Reading a VH/VL interface on a YopX-domain protein

The surface in these notes is one face of a small bacterial protein, the YopX protein domain-containing protein. It joins a strand edge, an acidic loop with an exposed tyrosine, and a helix carrying lysines. An antibody Fv, made of a VH and a VL chain, covers it. Every structure and every outcome described here is computed, not measured at the bench.

Target sequence: MEKIIKHSGEKFKIRHYFDADVKKSIVDPDTGEIYERRLGDIEGIEIYSSTGELLGSFDYVDFENNKLIKKVIGQIY

Starting design: VH: EVQLVQSGAEVKKPGESLKISCKGSGYTFTDSRIGWVRQMPGKGLEWMGFIYPEDSRINYAPSFQGQVTISADKSISTAYLQWSSLKASDTAMYYCARRGSGEDDTLFESWGQGTLVTVSS VL: DIQMTQSPSSLSASVGDRVTITCRASQSILVLLAWYQQKPGKAPKLLIYAADDLQSGVPSRFSGSGSGTDFTLTISSLQPEDFATYYCQQFNSLPLTFGQGTKVEIK

Structure prediction before any mutation:
């Protein structure tokens, strides 16, 4: 799911993503062993420039929260 | 008026199971994530995980994965936190909190009153 | 994981004092930081979201500032009802993490 947000005369593409059953490689701090930990489902957004560059990914910025998304864009640009 | 009402305080022994609840009202329950936050006595706040009540998708903080079960029953607007075998170190206050959604929503703006869980021999 | 470090851990101040609490993130979180107030025996209350946006109904003596890694909560004129513990929380990435808290005591 995608939308366009305008900020300071530029268009930014916001991509809403859902990643199911996310797993993350973890290094055991005591043994140094690498193992996989299940984190579950992750929902977040990606922000793209008008030329299609990925500007950032945010696991906990709500796709529907345009005010916060604009504030984040202002910090990047 | 958004309200999150949690089940009452619990006194348990190590090894017993427990399921505590958080009932939401004043909003469409399936539109918002419900999070659980632990506060051990005299300590700070720890995020435990979220559930998406519409389809029961769950995200756990790594330190809580496998230690608790988060669930929901959307037919009664209730989220749950559950232990299969309690430890003394599970003694804490447990809060549920609603993550708002929509254009002007903020993070944890609605909290339950908390459920004190005491686990002792 | 993004670690949040608050300072001071506790402070005592008089009614009317200007109180400043800081919060440092282990990596940039842009403006993705919230401040909560918790009074004894009560659930936390959201004061400020996105670093500097005051929640509706929160007194104007509370303000937030900062971006990146360094953030500040300011109480411009401390009141007796401001006795509480204050927490910062980042929401840039999972897992969500809180600072360890700052206890404010009124002299």
């Amino acid at each position: 799911m995608e939308k366009i947000i305008k900020h300071s005369g530029e268009k930014f593409k916001i991509r809403h993503y859902f990643d199911a059953d996310v797993k993350k490689s973890i290094v055991d701090p005591d043994t140094g062993e690498i193992y996989e930990r299940r984190l579950g489902d992750i929902e977040g957004i990606e922000i793209y420039s008008s030329t299609g560059e990925l500007l950032g990914s945010f696991d906990y910025v709500d796709f529907e929260n345009n005010k916060l998304i604009k504030k984040v864009i202002g910090q990047i640009y | 008026e958004v309200q999150l009402v949690q089940s009452g305080a619990e006194v348990k022994k190590p090894g017993e199971s427990l399921k505590i609840s958080c009932k939401g009202s004043g909003y469409t329950f399936t539109d918002s994530r419900i999070g659980w936050v632990r506060q051990m006595p005299g300590k700070g706040l720890e995020w435990m995980g979220f559930i998406y009540p519409e389809d029961s998708r769950i995200n756990y903080a790594p330190s809580f994965q496998g230690q608790v079960t988060i669930s929901a029953d959307k037919s009664i607007s209730t989220a749950y936190l559950q232990w299969s075998s309690l430890k003394a170190s599970d003694t804490a206050m447990y809060y549920c909190a609603r993550r708002g959604s929509g254009e002007d929503d903020t993070l944890f703006e609605s909290w339950g009153q908390g459920t004190l869980v005491t686990v002792s021999s | 994981d993004i670690q949040m470090t608050q300072s001071p851990s506790s402070l005592s101040a008089s009614v009317g004092d200007r109180v400043t609490i800081t919060c440092r993130a282990s990596q940039s979180i842009l403006v993705l930081l919230a401040w909560y107030q918790q009074k004894p025996g009560k659930a936390p209350k959201l004061l400020i979201y996105a670093a500097d946006d005051l929640q509706s109904g929160v007194p104007s003596r509370f303000s937030g500032s900062g971006s990146g890694t360094d953030f500040t909560l300011t109480i411009s004129s401390l009141q007796p009802e401001d006795f509480a513990t204050y927490y910062c929380q980042q929401f840039n990435s999972l897992p969500l993490t809180f600072g360890q808290g700052t206890k404010v005591e009124i002299k």

Residues are numbered sequentially along each chain. In the starting model, VH lies over the target's strand residues Arg37 to Gly40, over Asp41 and Glu43, and over Tyr60. VL covers the helix, where its Asp52 and Asp53 form salt bridges with the target's Lys71 and its Leu30, Val31 and Leu32 pack near Phe58 and Gln75. VL Phe91, Leu94 and Leu96 gather around the target's Tyr60. In each trial, mutations are made to the best design so far, called the parent.

Trial 1 makes three VH mutations, I58A, N59D and G102S. The modelled interaction gets weaker, and the parent stays as it is. In the parent, the backbone of VH Ile58 hydrogen-bonds to the backbone of the target's Asp41, while the Asn59 side chain bonds to the backbone of Leu39 and Asp41. After the change, the model places none of the three new residues with confidence. A likely factor is that Asp59 brings a negative charge close to the target's own Asp41.

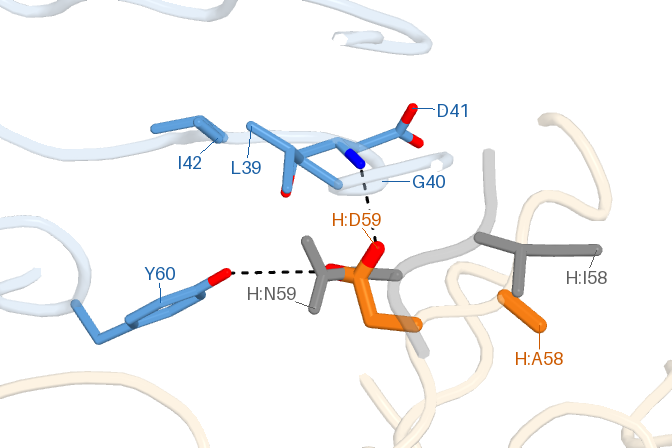
VH mutations N59D and I58A beside the target's Leu39, Gly40, Asp41, Ile42 and Tyr60, with old side chains gray, new ones orange and target residues blue. These views use one predicted model apiece and draw its polar contacts as dashes; some don't hold up in repeat predictions, and the text doesn't count them.

Trial 2 makes Y52R, S101K and E103Q, all in VH. The set is superior by the score and becomes the new parent. VH Tyr52 packs against the target's Glu43; Arg52 forms a salt bridge with it instead. Lys101 still only grazes Asp62, and Gln103 keeps light contact with Glu64, Asn65 and Asn66. The clearest inferred reason is charge, since a positive side chain now faces an acidic one.

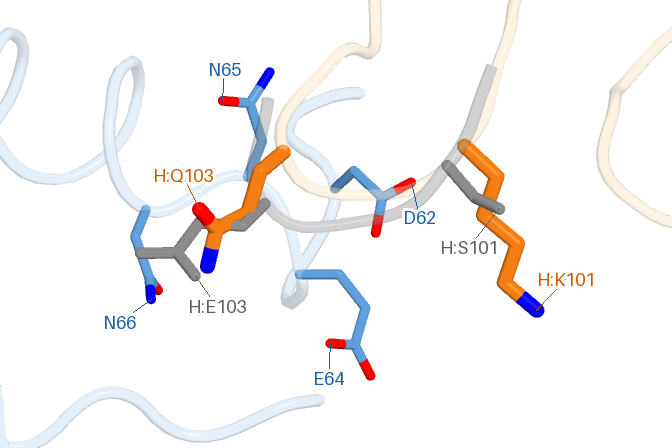
VH mutations E103Q and S101K near the target's Asp62, Glu64, Asn65 and Asn66.

Trial 3 combines N59A and F108H in VH. Computed binding goes up, and both mutations are carried forward. This is not obvious from the contacts. The Asn59 side chain gives up its hydrogen bonds to the backbone of Leu39 and Asp41, and Ala59 merely skims that strand. His108 has no lasting contact, where Phe108 lightly touched Tyr60. VH Arg33 also loses a salt bridge with Glu43. On the other side, VH Arg52 now packs on the target's Phe18 and Glu43, which may compensate.

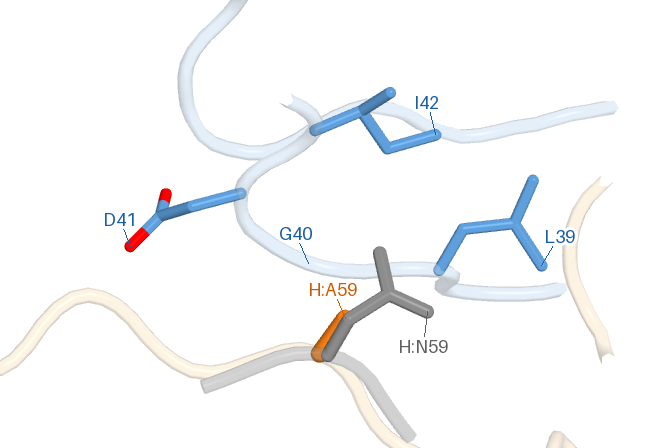
VH mutation N59A beside the target's Leu39, Gly40, Asp41 and Ile42.

Trial 4 pairs F50L with R57G in VH. The calculation favors the pair, which joins the parent. Leu50 packs on the target's Tyr60 just as Phe50 did. Arg57 packed on Asp41, whereas Gly57 makes only slight contact there, and VH Pro62 lets go of Arg37. The contacts list losses and no gains, so they do not explain the result.

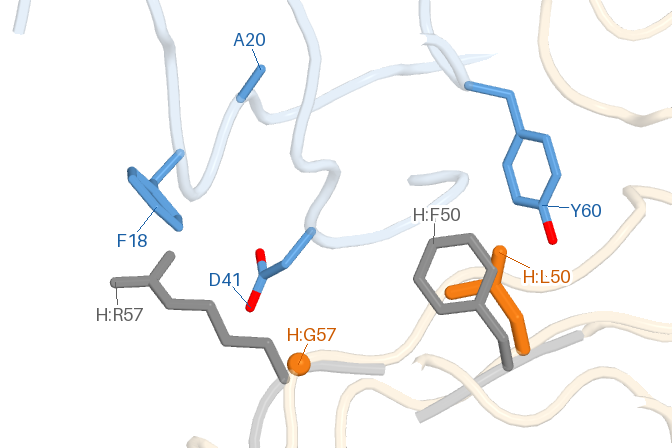
VH mutations R57G and F50L near the target's Phe18, Ala20, Asp41 and Tyr60.

Trial 5 tests I58F in VH with S93G in VL. The combination is inferior by the score, and the parent is kept. VH Ile58 sits lightly against Gly40 and Asp41; the larger Phe58 packs on the target's Arg37 instead. Meanwhile VL Asn92 and Leu94 lose their backbone hydrogen bonds to Asp59, and VH Lys101 no longer packs on Asp62. The lost polar contacts probably outweigh the new packing, though the trial cannot say which mutation costs them.

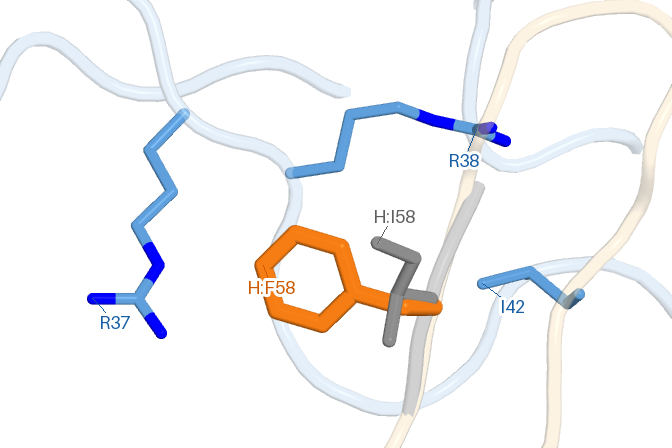
VH mutation I58F near the target's Arg37, Arg38 and Ile42, with the old binder laid onto the new pose.

Trial 6 changes VL only, with D52Y and N92W. It is predicted to diminish binding by a large margin, so neither mutation is kept. Trp92 looks productive: it packs on the target's Phe58, its side chain hydrogen-bonds to the backbone of Ser57, and the backbone pairing with Asp59 survives. Asp52, however, held a salt bridge with Lys71, and Tyr52 only brushes that lysine. VL Val31 and Ala50 lose contacts with Lys71 too. An uncharged tyrosine cannot replace the salt bridge, which may account for part of the drop.

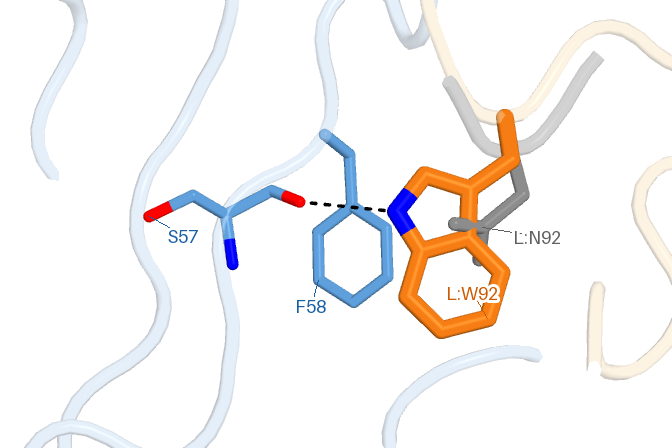
VL mutation N92W beside the target's Ser57 and Phe58.

Trial 7 puts I58N and G100Y into VH. The modelled interaction gets stronger, and the two mutations enter the parent. The pose shifts. The backbone of Asn58 now makes hydrogen bonds to both the backbone and the side chain of the target's Asp41, where Ile58 had only light contact. Tyr100 finds no stable partner. VH Lys101 moves from Glu43 and Asp62 to pack on Glu64 and Asn65, and Arg33 gives up a salt bridge with Asp62. One inference is that a polar side chain at 58 suits this acidic edge better than a greasy one.

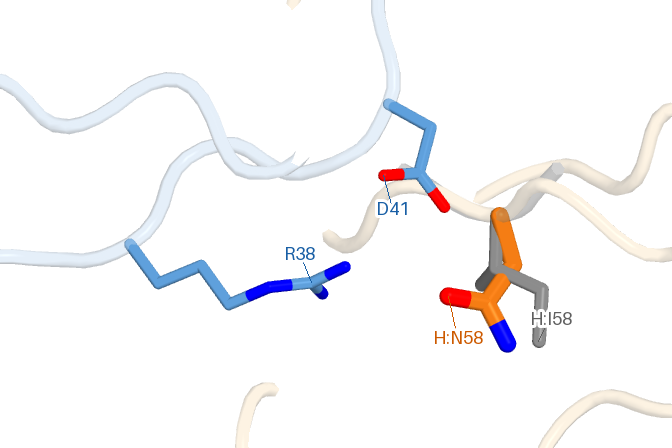
VH mutation I58N near the target's Arg38 and Asp41.

Trial 8 introduces G57S and K101Y in VH. Computed binding goes down sharply, and the parent is unchanged. Ser57 packs on the target's Ile42, and Tyr101 still packs on Glu64 and Asn65, as Lys101 did. But VH Asn58 loses both hydrogen bonds to Asp41, and Pro62 comes away from Arg37. Tyrosine also lacks the positive charge that suits a site beside Glu64, a plausible contributor.

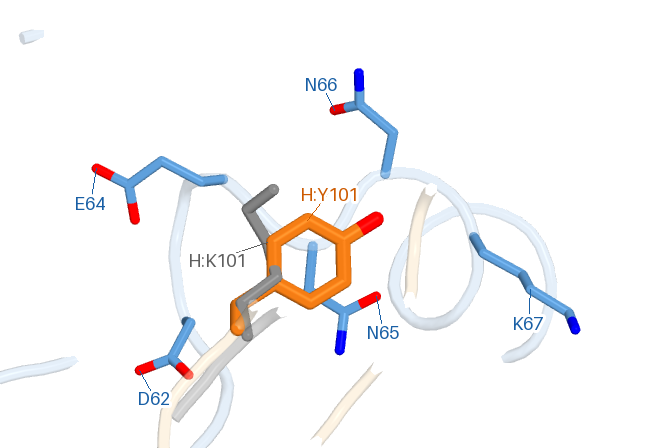
VH mutation K101Y near the target's Asp62, Glu64, Asn65, Asn66 and Lys67, with the old binder laid onto the new pose.

Trial 9 alters R52S in VH, and F91G and L96H in VL. The calculation strongly disfavors the set, which is dropped. In the parent, VH Arg52 packs on Phe18 and Glu43 and forms a salt bridge with Glu43, while VL Phe91 and Leu96 pack on Tyr60. The model cannot settle any of the three replacements. Serine is short and uncharged and glycine has no side chain, so lost charge pairing and lost packing both seem likely causes.

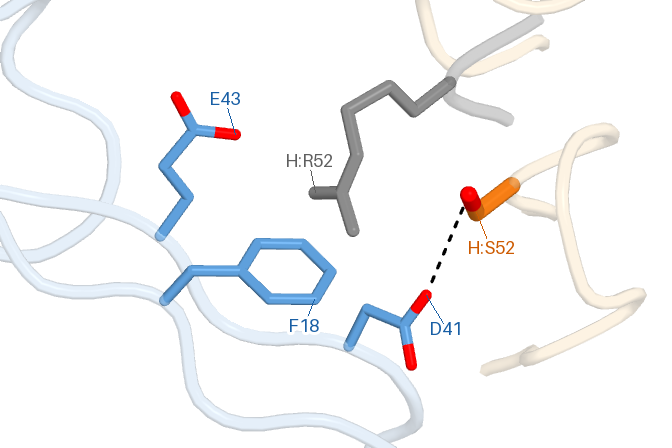
VH mutation R52S beside the target's Phe18, Asp41 and Glu43.

Trial 10 joins N58D and R99K in VH to L94A in VL. Binding is predicted to fall far below the parent's, and the parent stands. The pose shifts again. Asp58 keeps only faint contact where Asn58 had two hydrogen bonds to Asp41. Lys99 loses the packing of Arg99 on Tyr60, and Ala94 trades Leu94's contacts with Asp59 for packing on Tyr60. Placing an acid at 58, facing the target's Asp41, probably adds repulsion.

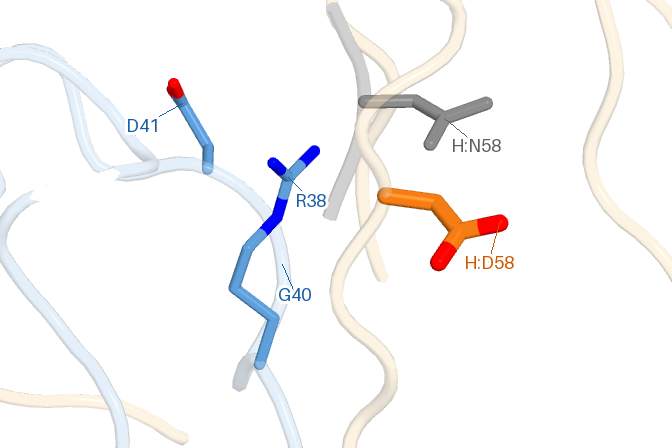
VH mutation N58D near the target's Arg38, Gly40 and Asp41.

Trial 11 has L50F in VH and L96I in VL. The pair scores below the parent and is set aside. Both new residues still pack on the target's Tyr60. VH Arg52 gains a hydrogen bond to the backbone of Asp41 but leaves Phe18, and Arg99 leaves Tyr60. With gains and losses this mixed, the contacts do not settle the cause.

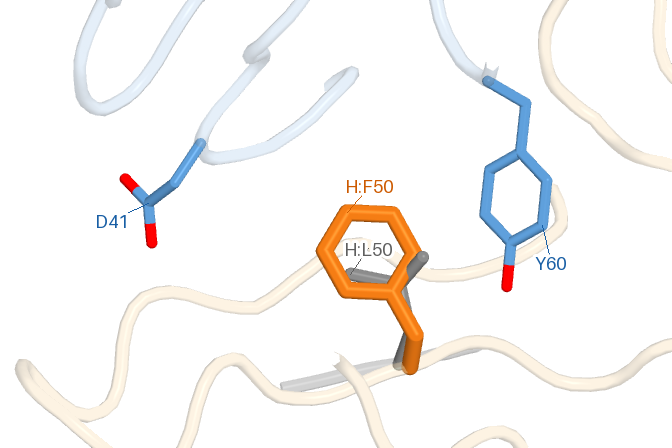
VH mutation L50F beside the target's Asp41 and Tyr60.

Trial 12 brings L50P in VH together with L30I and S93P in VL. It is predicted to weaken binding, and the parent remains. Pro50 still packs on Tyr60, and Ile30 keeps the contacts of Leu30 with Phe58, Gln75 and Ile76. Pro93 loses a light touch on Asp59. The larger differences lie elsewhere: VH Asn58 loses one of its hydrogen bonds to Asp41, and the Asp105 side chain loses one to the backbone of Asn66. Those missing polar contacts are a possible reason.

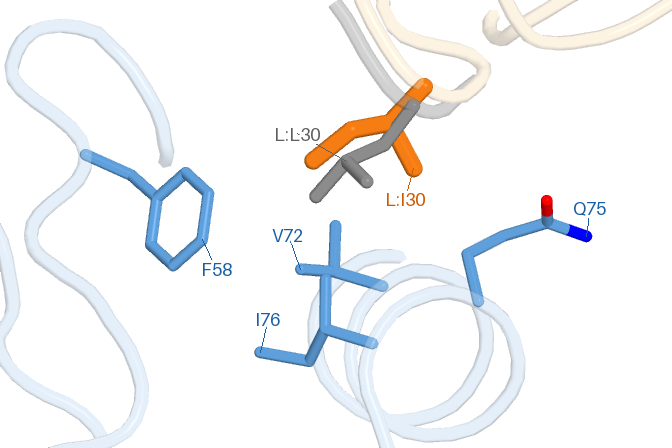
VL mutation L30I near the target's Phe58, Val72, Gln75 and Ile76.

Trial 13 applies L50V in VH with N92S and L96M in VL. The modelled interaction gets weaker, and nothing is carried forward. Val50 and Met96 both still pack on Tyr60. Ser92 keeps the backbone pairing with Asp59 but not the packing of Asn92 on Phe58, as might be expected of a smaller side chain. VH Arg52 also loses its salt bridge with Glu43 and its packing on Phe18.

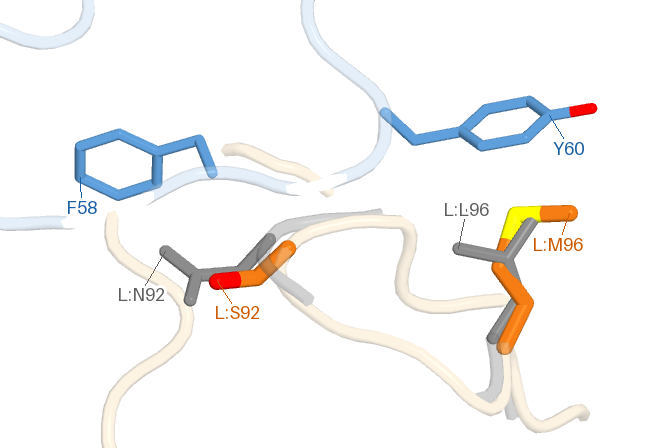
VL mutations N92S and L96M beside the target's Phe58 and Tyr60.

Trial 14 sets L107V in VH beside S93Y in VL. This version is disfavored by the calculation, so the parent holds. Val107 keeps a light contact with Asn65 but loses the one with Leu68. Tyr93 reaches Lys24, Ser57 and Asp59, though only lightly, and VL Tyr49 gains packing on Leu68. These small changes offer no clear explanation.

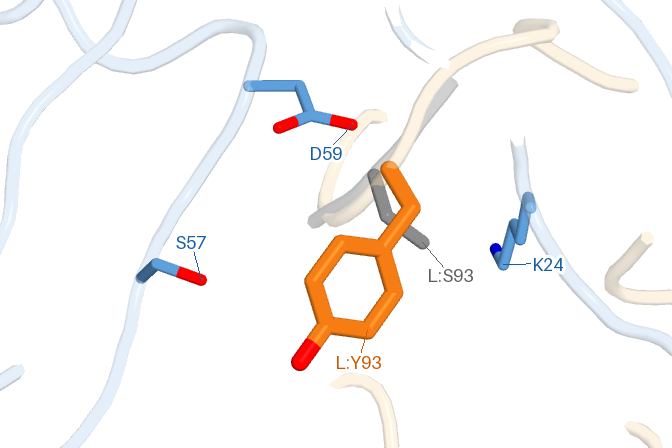
VL mutation S93Y near the target's Lys24, Ser57 and Asp59.

Trial 15 unites R33Y and G57R in VH with N92L in VL. Computed binding drops a long way, and the parent is retained. Individually the new residues look busy. Tyr33 packs on Ile42 and Tyr60 and its side chain hydrogen-bonds to the backbone of Glu43; Arg57 forms a salt bridge with Asp19; Leu92 keeps both contacts of Asn92. Yet VH Asn58 loses a hydrogen bond to Asp41, and both VH Pro62 and VL Asp1 lose their hold on Arg37. The new contacts apparently do not make up for these.

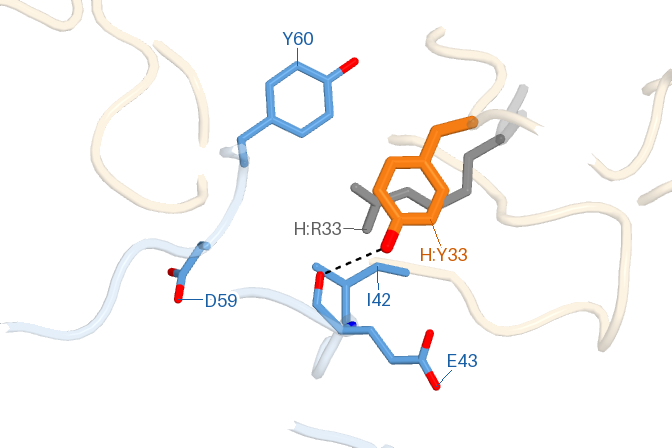
VH mutation R33Y beside the target's Ile42, Glu43, Asp59 and Tyr60.

Trial 16 replaces two VH arginines through R33N and R99F. The result is much inferior by the score, and the parent is not replaced. Asn33 packs on Ile42 rather than Tyr60, and Phe99 has only marginal contact with Tyr60, where Arg99 packed. The pose shifts, VH Arg52 loses its salt bridge with Glu43, and Asn58 loses both hydrogen bonds to Asp41. Losing those polar anchors is the likeliest reading.

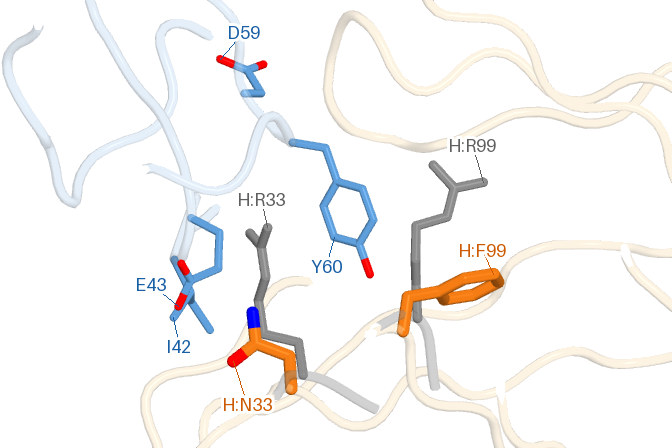
VH mutations R33N and R99F near the target's Ile42, Glu43, Asp59 and Tyr60.

The best design overall is therefore the parent left by trial 7. It carries F50L, Y52R, R57G, I58N, N59A, G100Y, S101K, E103Q and F108H, all in VH, and is predicted to bind far better than the start.

Final design: VH: EVQLVQSGAEVKKPGESLKISCKGSGYTFTDSRIGWVRQMPGKGLEWMGLIRPEDSGNAYAPSFQGQVTISADKSISTAYLQWSSLKASDTAMYYCARRYKGQDDTLHESWGQGTLVTVSS VL: DIQMTQSPSSLSASVGDRVTITCRASQSILVLLAWYQQKPGKAPKLLIYAADDLQSGVPSRFSGSGSGTDFTLTISSLQPEDFATYYCQQFNSLPLTFGQGTKVEIK

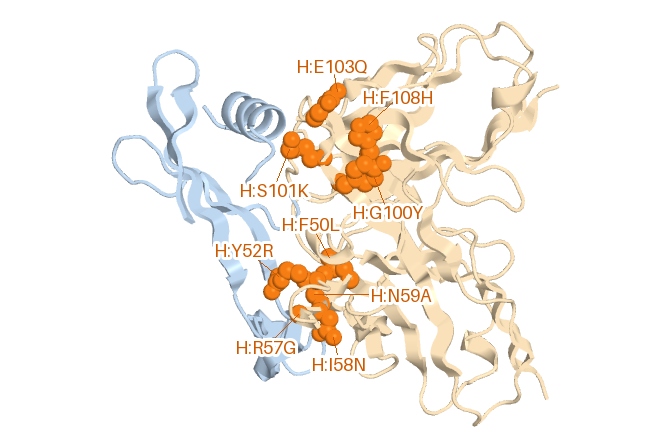
The whole final complex, with the target pale blue, the binder pale orange and the side chains that differ from the start shown as orange spheres.

What does this target want from a binder? Every trial combines mutations, so each lesson about a single position is tentative. Opposite the target's Glu43 and Phe18, the predictions favor a long, positively charged side chain, as with VH Arg52. Beside Asp41, they favor Asn at VH 58, whose backbone holds the loop, and small residues at 57 and 59. The sets with Asp at 58 or 59, or with Phe at 58, all score worse, so extra acid or bulk there is best avoided. Around Tyr60, they favor Leu at VH 50 and VL 96, Phe at VL 91, and arginines at VH 33 and 99. Packing on Tyr60 is not sufficient, however, since several replacements keep it and still score lower. Near Glu64, Lys at VH 101 is favored over Tyr. On the helix, VL Asp52 and Asp53 answer Lys71, and the one set that removes an acid there falls sharply. Leu30, Val31 and Leu32 give VL a greasy patch against Phe58 and the helix, while the backbone of Asn92 and Leu94 holds Asp59. Above all, the predictions favor keeping the charge pairs and backbone hydrogen bonds intact, even when a new side chain offers attractive contacts of its own.